Target, the DnaK suppressor protein from Micrococcales: MTSGFEAEEVAAVLHERRREALERLAGTGAEREAVVQAARESVTDDEHDPEGSTIAYERRMLDALTHDMRERVQDVDAALDRLARGTYGTCTRCHRAIPAERLRALPTARTCVACAGR

Starting design, a 91-residue minibinder: SELERLFEKAKKLLPEDEREELRREYEAVKDSVPPEMKKKIEEIAGKSLKAQLMGLFRLYKEYRPKMSSETKEFFQDIMMAYLKAIERKNQ

The two are predicted to dock like this:
């Protein structure tokens, strides 16, 4: 009924967010290798830098970001599934409507703010 | 504020067509960033791009359990903008 939540409009938003997340993920492999390679080259010129510790930390950072980006894709796919089932925009915990402002900021939201994190 | 400066810097590092989405993310979360994290962001101000990225990741990991999904996405997008800018400089 309200124009902001027509199924076709929501699906387009969700597909665009999916595309964006996948594009960012596709770049992380090349960026990760460039950072590691630059660190290796720097260490060969500077004996005083504890390179092993620095490289390991940078790899953990990239792995964590990649993991979190994959979770964003999974959240989009779950939201598309809720849209297909007719439950999109309904809080999965209290069953009230999720506020429009929340869905505009986070189209993949499963819960209202009060139920988030339970 | 230093959070606003962090956002403005990251926005300038992005292609023009990605800047408006980052602005919407910032406006949605700017009052929801943990106050302790905002204060610690001041400590990485003025450092090199790489140092800011590494410091920001440390803060992100520390405060991630206290962040909403929207706040996590904002800082992820900030860190990705910095990472891509570092890669361009290394080329």
């Amino acid at each position: 009924m309200t124009s902001g939540f027509e199924a076709e409009e929501v699906a387009a938003v969700l597909h665009e967010r999916r595309r964006e997340a996948l594009e960012r993920l596709a770049g992380t492999g090349a960026e990760r290798e460039a950072v590691v390679q630059a660190a290796r080259e720097s260490v060969t010129d500077d004996e005083h830098d504890p390179e092993g510790s620095t490289i390991a930390y940078e790899r953990r950072m990239l792995d964590a970001l990649t993991h979190d980006m994959r979770e964003r894709v999974q959240d989009v796919d779950a939201a598309l599934d809720r849209l297909a089932r007719g439950t999109y925009g309904t809080c999965t915990r209290c069953h009230r409507a999720i506020p429009a402002e929340r869905l505009r900021a986070l189209p993949t939201a499963r819960t209202c703010v009060a139920c988030a994190g339970r | 504020s230093e959070l606003e400066r962090l956002f403005e810097k990251a926005k300038k590092l992005l292609p023009e067509d990605e800047r408006e989405e980052l602005r919407r993310e910032y406006e949605a979360v700017k009052d929801s960033v943990p106050p302790e994290m905002k204060k610690k962001i001041e400590e990485i101000a003025g450092k090199s791009l790489k140092a800011q990225l590494m410091g920001l990741f440390r803060l992100y990991k520390e405060y991630r359990p206290k962040m909403s999904s929207e706040t996590k996405e904002f800082f992820q997008d900030i860190m990705m903008a910095y990472l891509k800018a570092i890669e361009r400089k290394n080329q």

The site lay mainly along target helices, with hydrophobic Y57, M61, L62 and L65 amid charged residues such as R17, R24, E58, D68 and R72, and L106 in a nearby loop. The starting binder met it with helices 4 and 5. Every structure and outcome here was computed, and none was measured. Each trial was made on the best design so far, the parent, and compared with it.

Trial 1 combined F57K and Q76Y. In helix 4, F57 had rested against the target's Y57, M61 and A64, while Q76 in helix 5 had hydrogen-bonded to target R72. The pair ranked far worse, and no reliable complex emerged. A charge on a hydrophobic patch or a bulky ring at 76 could have been responsible.

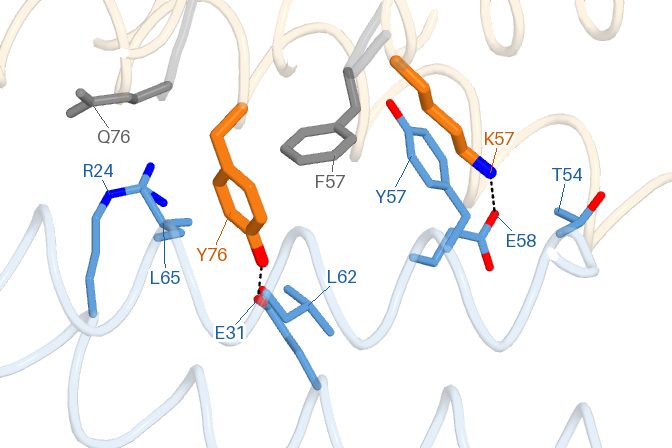
F57K and Q76Y near target Y57, E58, L62 and L65, with old side chains gray, new ones orange and target residues blue. Each close-up shows one of several predicted models, with close polar atoms joined by dashes; the text goes by what most predictions agree on, which may be fewer bonds.

Trial 2 made R58G in helix 4, where the arginine only grazed target Y57. The ranking was essentially unchanged, and the parent stayed. Glycine remained just as peripheral, suggesting that this side chain contributed little.

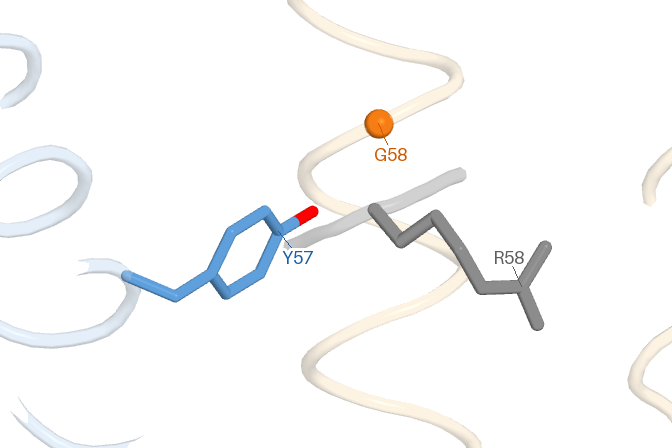
R58G beside target Y57.

In trial 3, E73Y replaced a helix 5 glutamate that formed a salt bridge with target R17 and lay against R72. The swap was predicted to strengthen binding and was carried forward. Tyrosine stayed against R72, added a backbone hydrogen bond to it, reached L106 and hydrogen-bonded to D75. Spanning the target's helix and loop probably outweighed the lost salt bridge.

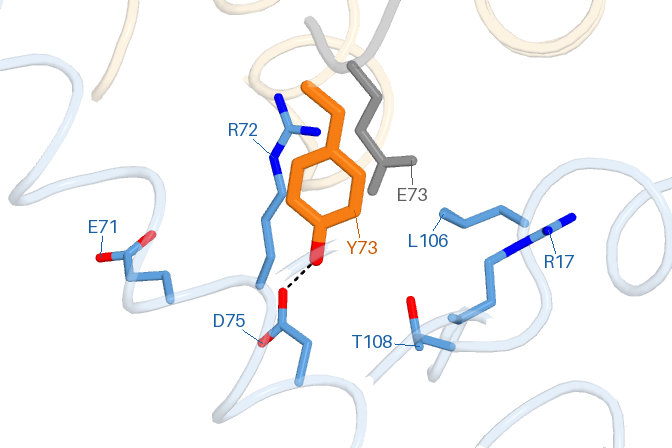
E73Y among target R17, R72, D75 and L106.

Trial 4 brought together M54E, F57Y and Q76Y. M54 had touched target Y57, F57 had covered Y57, M61 and A64, and Q76 had met L65, M69 and R72. The calculation strongly disfavored the set and found no trustworthy pose. Q76Y, shared with trial 1, was a suspect, though an acid at 54 near the target's E58 was another.

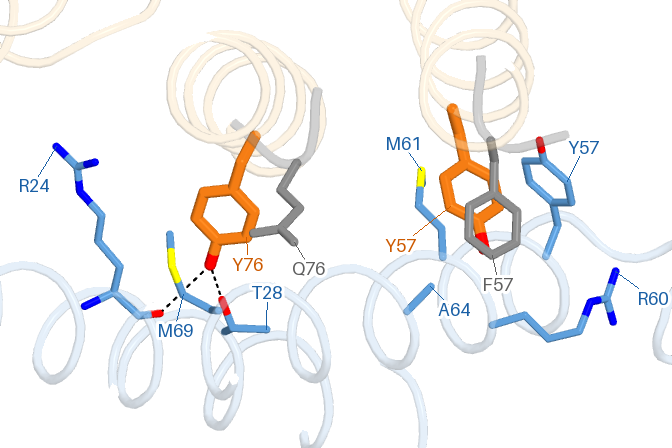
F57Y and Q76Y with target Y57, M61, A64 and M69.

Trial 5 paired E21R in helix 2 with M80F in helix 5. E21 had sat close to the like-charged target E20, and M80 had touched T28, L62, L65 and M69. This design ranked far better and became the parent. In a shifted pose, R21 formed a salt bridge with E20 and leaned on R17, despite the positive charges of R17 and R72. F80 lay against target R24, L65 and M69, and helix 2 gained contacts with R104, A105 and L106. Both relieved repulsion and aromatic packing may have helped.

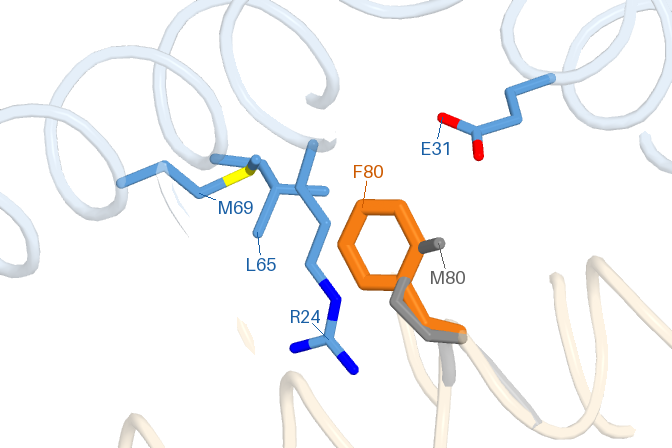
M80F with target R24, L65 and M69, the old binder laid onto the new pose.

Trial 6 tested F7H and K61E. F7 in helix 1 had no lasting target contact, and K61 in helix 4 lay along the target's R60 and M61. The result ranked level with the parent, which was retained. H7 stayed clear of the target and E61 touched only M61, so the reversed charge found no partner in this pose.

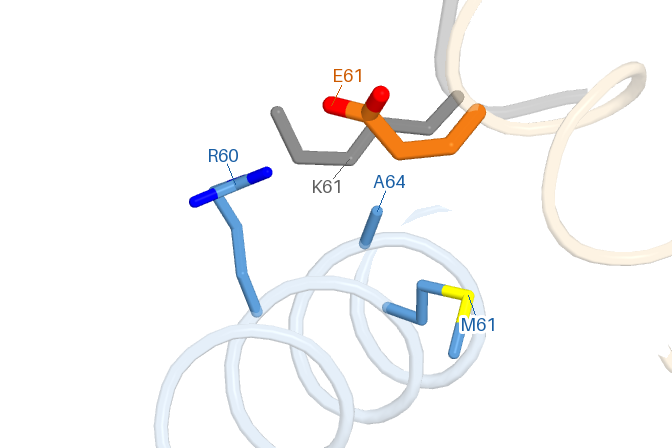
K61E near target R60, M61 and A64.

Trial 7 reversed another charge with E8K, at a helix 1 position away from the interface. Predicted binding hardly changed, and the swap was not kept. Lysine also made no persistent contact, which probably explained the indifference.

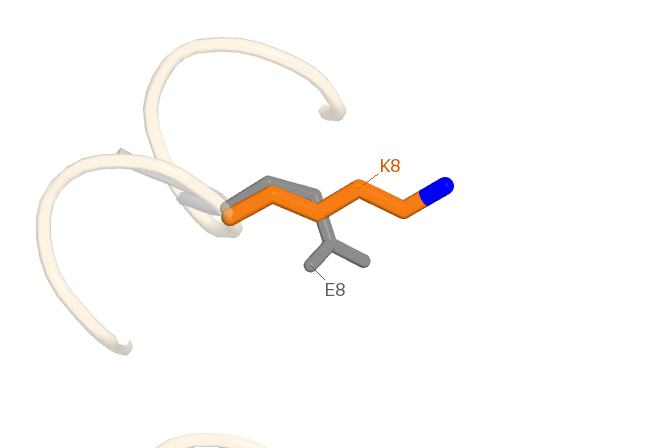
E8K, with no target residue close enough to be drawn.

R21Y, K47G and Q76M made up trial 8. R21 had paired with target E20, the loop residue K47 had brushed D46, and Q76 had touched L65 and hydrogen-bonded to R72. Together they ranked worse. Y21 kept only the contact with R17, G47 made none, and M76 lay against D68 and M69. Losing the polar links to E20 and R72 was a plausible cause.

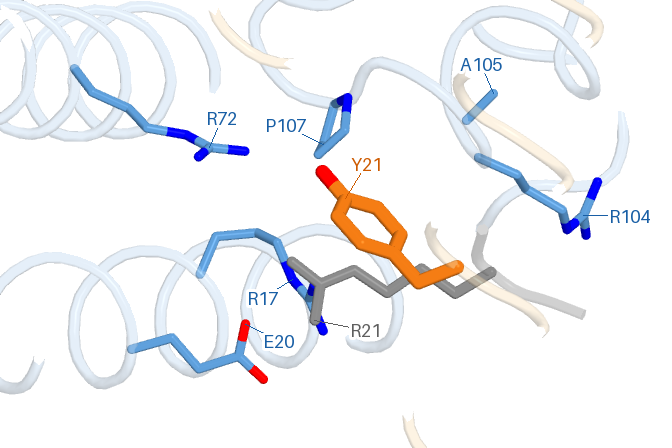
R21Y near target R17, E20 and R72.

Trial 9 made E70R in helix 5, where the glutamate rested on target L106. This single swap was predicted to weaken binding greatly. The pose shifted, R70 moved against A105, and the binder's R24 lost the target's R104 and A105. A positive charge was probably unwelcome near target R102 and R104, the former having been E70's partner in the starting design.

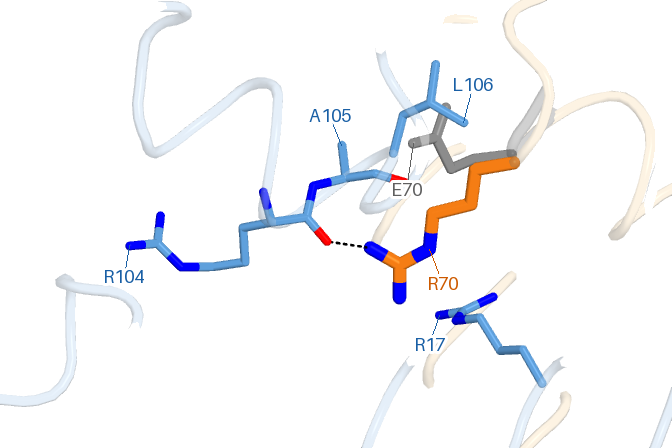
E70R by target R104, A105 and L106, the old binder laid onto the new pose.

Trial 10 made R21Q and F80V, replacing the partner of target E20 and the ring against target R24, L65 and M69. The design ranked far worse, and its pose shifted. Q21 only skimmed its neighbors, and V80 reached just M69. This suggested that the charge at 21, the bulk at 80, or both mattered.

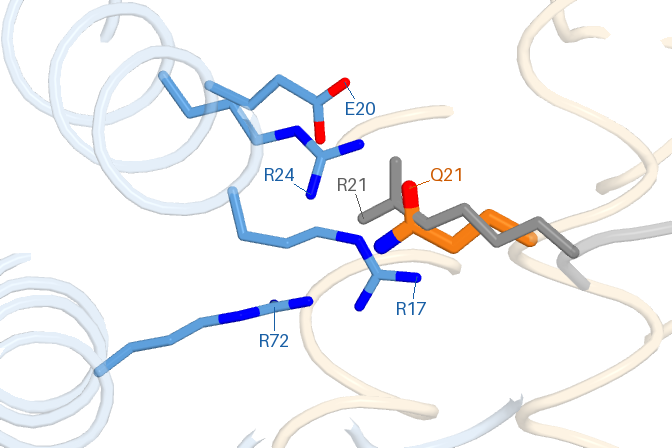
R21Q among target R17, E20, R24 and R72.

Trial 11 combined Y60H, D77N and F80L. In helix 4, Y60 had touched target L65 and hydrogen-bonded to D68. In helix 5, D77 had formed salt bridges with R24 and R72, and F80 had covered R24, L65 and M69. The set was heavily disfavored, with no dependable pose to inspect. Neutralizing D77 and shrinking the other two side chains were all possible causes.

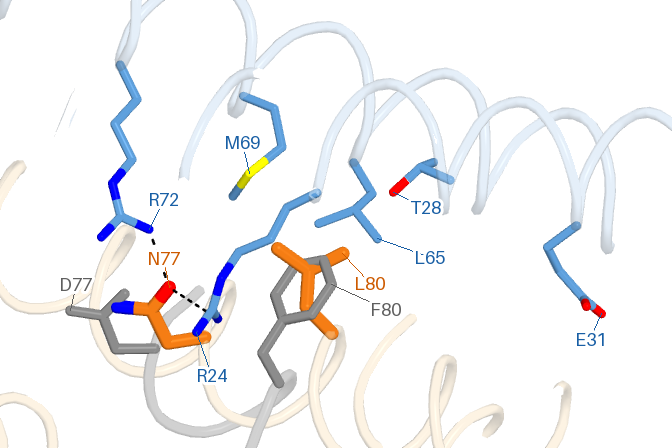
D77N and F80L near target R24, L65, M69 and R72.

Trial 12 introduced A28Y, K61E and S69E. A28 in helix 2 had touched target L106, K61 had lain along R60 and M61, and S69 in helix 5 had grazed D75. The calculation favored the combination, and all three swaps were carried forward. In a shifted pose, Y28 spread over E101, R102 and A105, E61 formed a salt bridge with R60, and E69 met L106, though close to the like-charged D75. K61E had brought no gain in trial 6, making the tyrosine's broader footprint an attractive but unproven explanation.

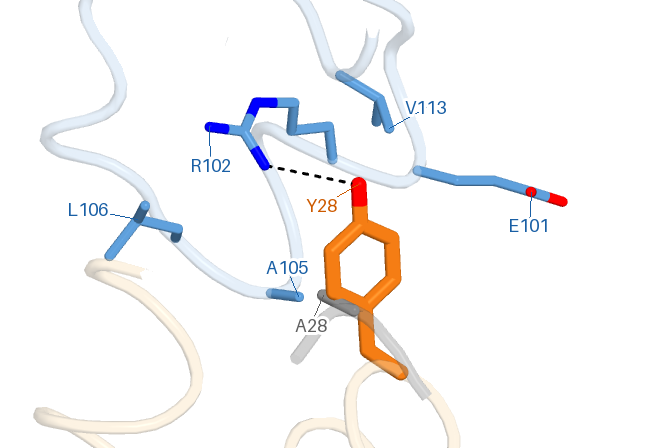
A28Y with target E101, R102, A105 and L106.

In trial 13, L53M and R64V changed helix 4 residues that had touched target M61 and formed a salt bridge with D68, respectively. The ranking barely moved, and the parent stood. M53 preserved the contact with M61, while V64 lost touch with the target. The salt bridge from 64 thus appeared dispensable.

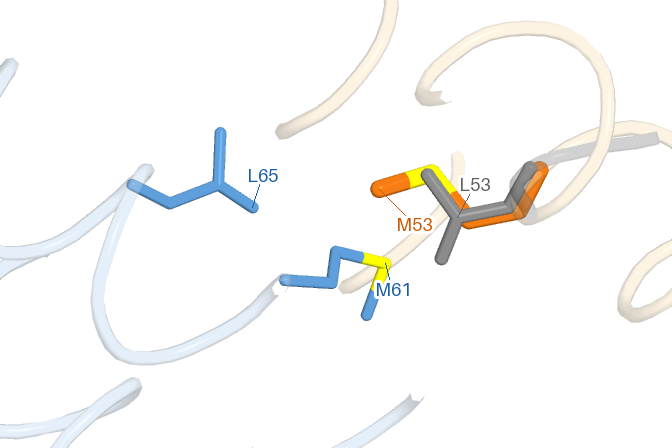
L53M beside target M61 and L65.

Trial 14 made F57N, removing the ring that covered the target's Y57, R60, M61 and A64. It was neither favored nor disfavored, and was not kept. N57 touched only M61, and the binder's Y60 and E61 lost their bonds to D68 and R60, while M54 gained a backbone hydrogen bond to Y57. The contacts did not explain why so much loss was tolerated.

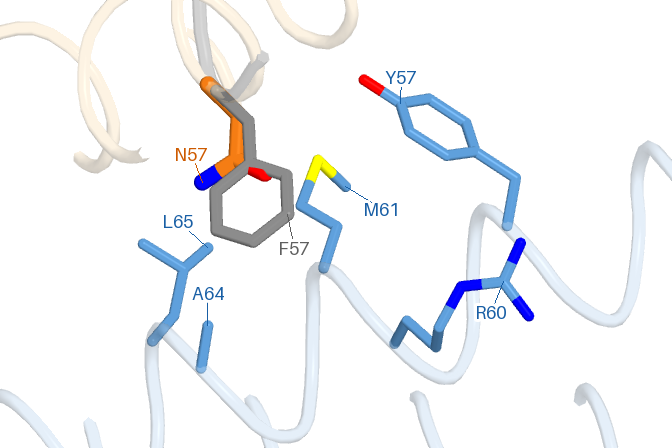
F57N with target Y57, R60, M61 and A64.

Trial 15 paired M54S with Q76K. M54 had lain across target Y57, E58 and M61, and Q76 had touched D68 and M69 and hydrogen-bonded to R72. Predicted binding weakened sharply. S54 made only a backbone hydrogen bond to Y57. K76 formed a salt bridge with D68, but the binder's Y60 and R64 lost their bonds to it. Lysine may merely have displaced those partners while giving up R72, and serine covered less hydrophobic surface.

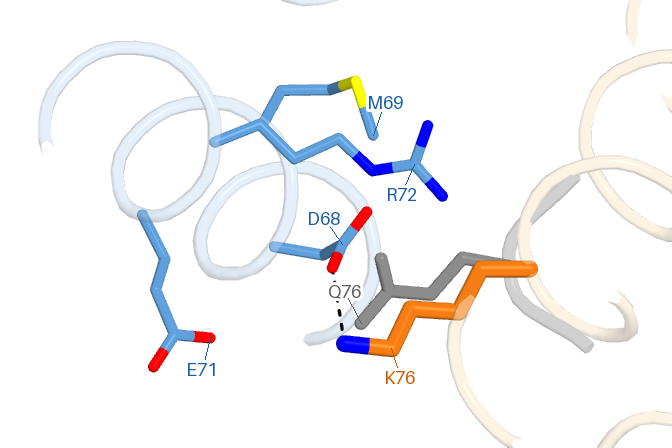
Q76K among target D68, M69 and R72.

Trial 16 tried Y73Q, at the tyrosine that contacted target R72 and L106 and hydrogen-bonded to D75 and T108. It ranked about even with the parent, which remained in place. Glutamine kept L106 and hydrogen-bonded to R17 and the backbone of A105. A neutral polar side chain apparently could serve here without a ring.

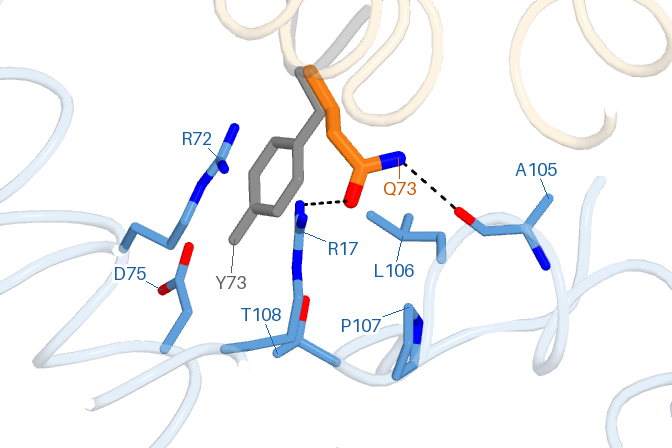
Y73Q with target R17, R72, A105 and L106.

Trial 17 changed helix 4 with K50E, F57R and E61V. K50 and E61 had formed salt bridges with target E58 and R60, and F57 had covered the patch around M61. No clear change in binding was predicted, so the parent was kept. E50 lost contact, R57 paired with E31 while lying along M61 and L65, and V61 touched M61 and A64. New contacts may have offset those lost.

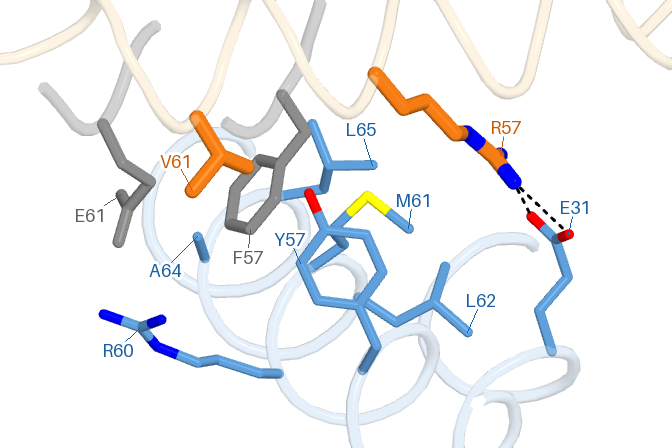
F57R and E61V near target E31, M61, A64 and L65.

Trial 18 combined Y60F, Y73E and D77L. Y60 had hydrogen-bonded to target D68, Y73 had reached from R72 and D75 to L106 and T108, and D77 had paired with R24 and R72, close to the like-charged E20. The design ranked worse. F60 and L77 made only glancing contacts, while E73 formed salt bridges with R17 and R72. Since Y60's bond had vanished harmlessly in trial 14, the likelier causes were losing D77 and undoing trial 3.

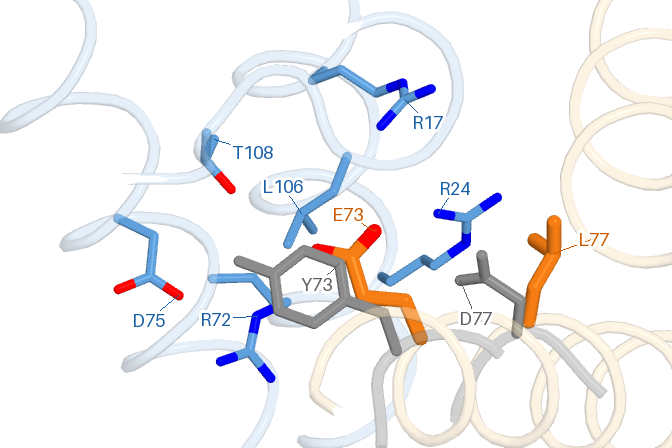
Y73E and D77L with target R17, R24, R72 and L106.

Trial 19 made Y28Q and D77W. Y28 had covered target E101, R102 and A105, and D77 had linked R24 and R72. The calculation disfavored the pair by a wide margin. Q28 reached only A105, and W77 lay against R24 with no charge to pair with it. Either loss could have accounted for the drop.

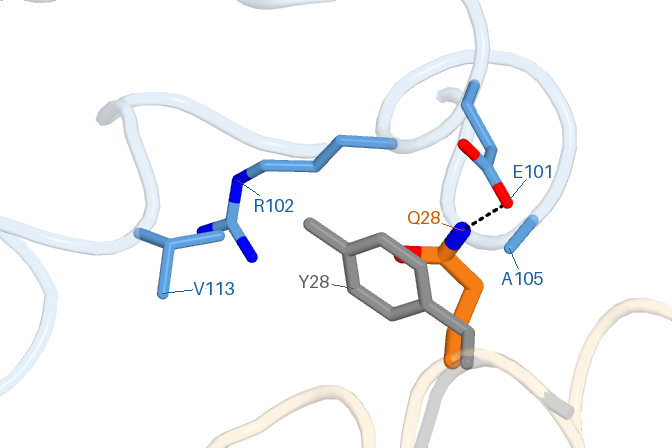
Y28Q near target E101, R102 and A105.

The best design overall was that of trial 12, which carried E21R, A28Y, K61E, S69E, E73Y and M80F. It ranked far better than the start and had a confidently predicted interface.

Final design: SELERLFEKAKKLLPEDERERLRREYEYVKDSVPPEMKKKIEEIAGKSLKAQLMGLFRLYEEYRPKMSEETKYFFQDIMFAYLKAIERKNQ

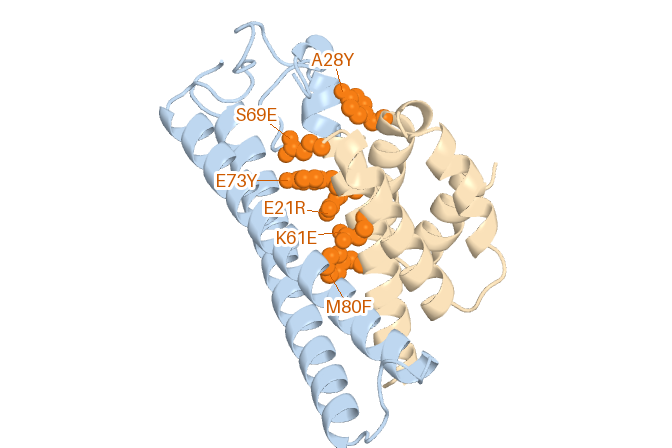
The whole final complex, with the target pale blue, the binder pale orange and side chains that differ from the start as orange spheres.

Against this target, the predictions favored a helix 5 that matched both the arginines and the hydrophobic surface. That meant phenylalanine at 80 over target L65 and M69, aspartate at 77 between R24 and R72, glutamine at 76 bonding to R72, and glutamate at 70 near R102 and L106. At 73, tyrosine was preferred to glutamate, and glutamine did about as well as tyrosine. On helix 2, the favored designs had arginine at 21 facing target E20 and tyrosine at 28 over E101, R102 and A105. Only the preferences at 70 and 73 rested on single swaps.

Helix 4 covered the patch around target M61 but tolerated changes at 50, 53, 57, 58, 61 and 64, although both designs that replaced M54 ranked far worse. The clearest thing to avoid was arginine at 70. The calculation also disfavored every combination that removed the acid at 77, shrank F80, or replaced R21 or Q76.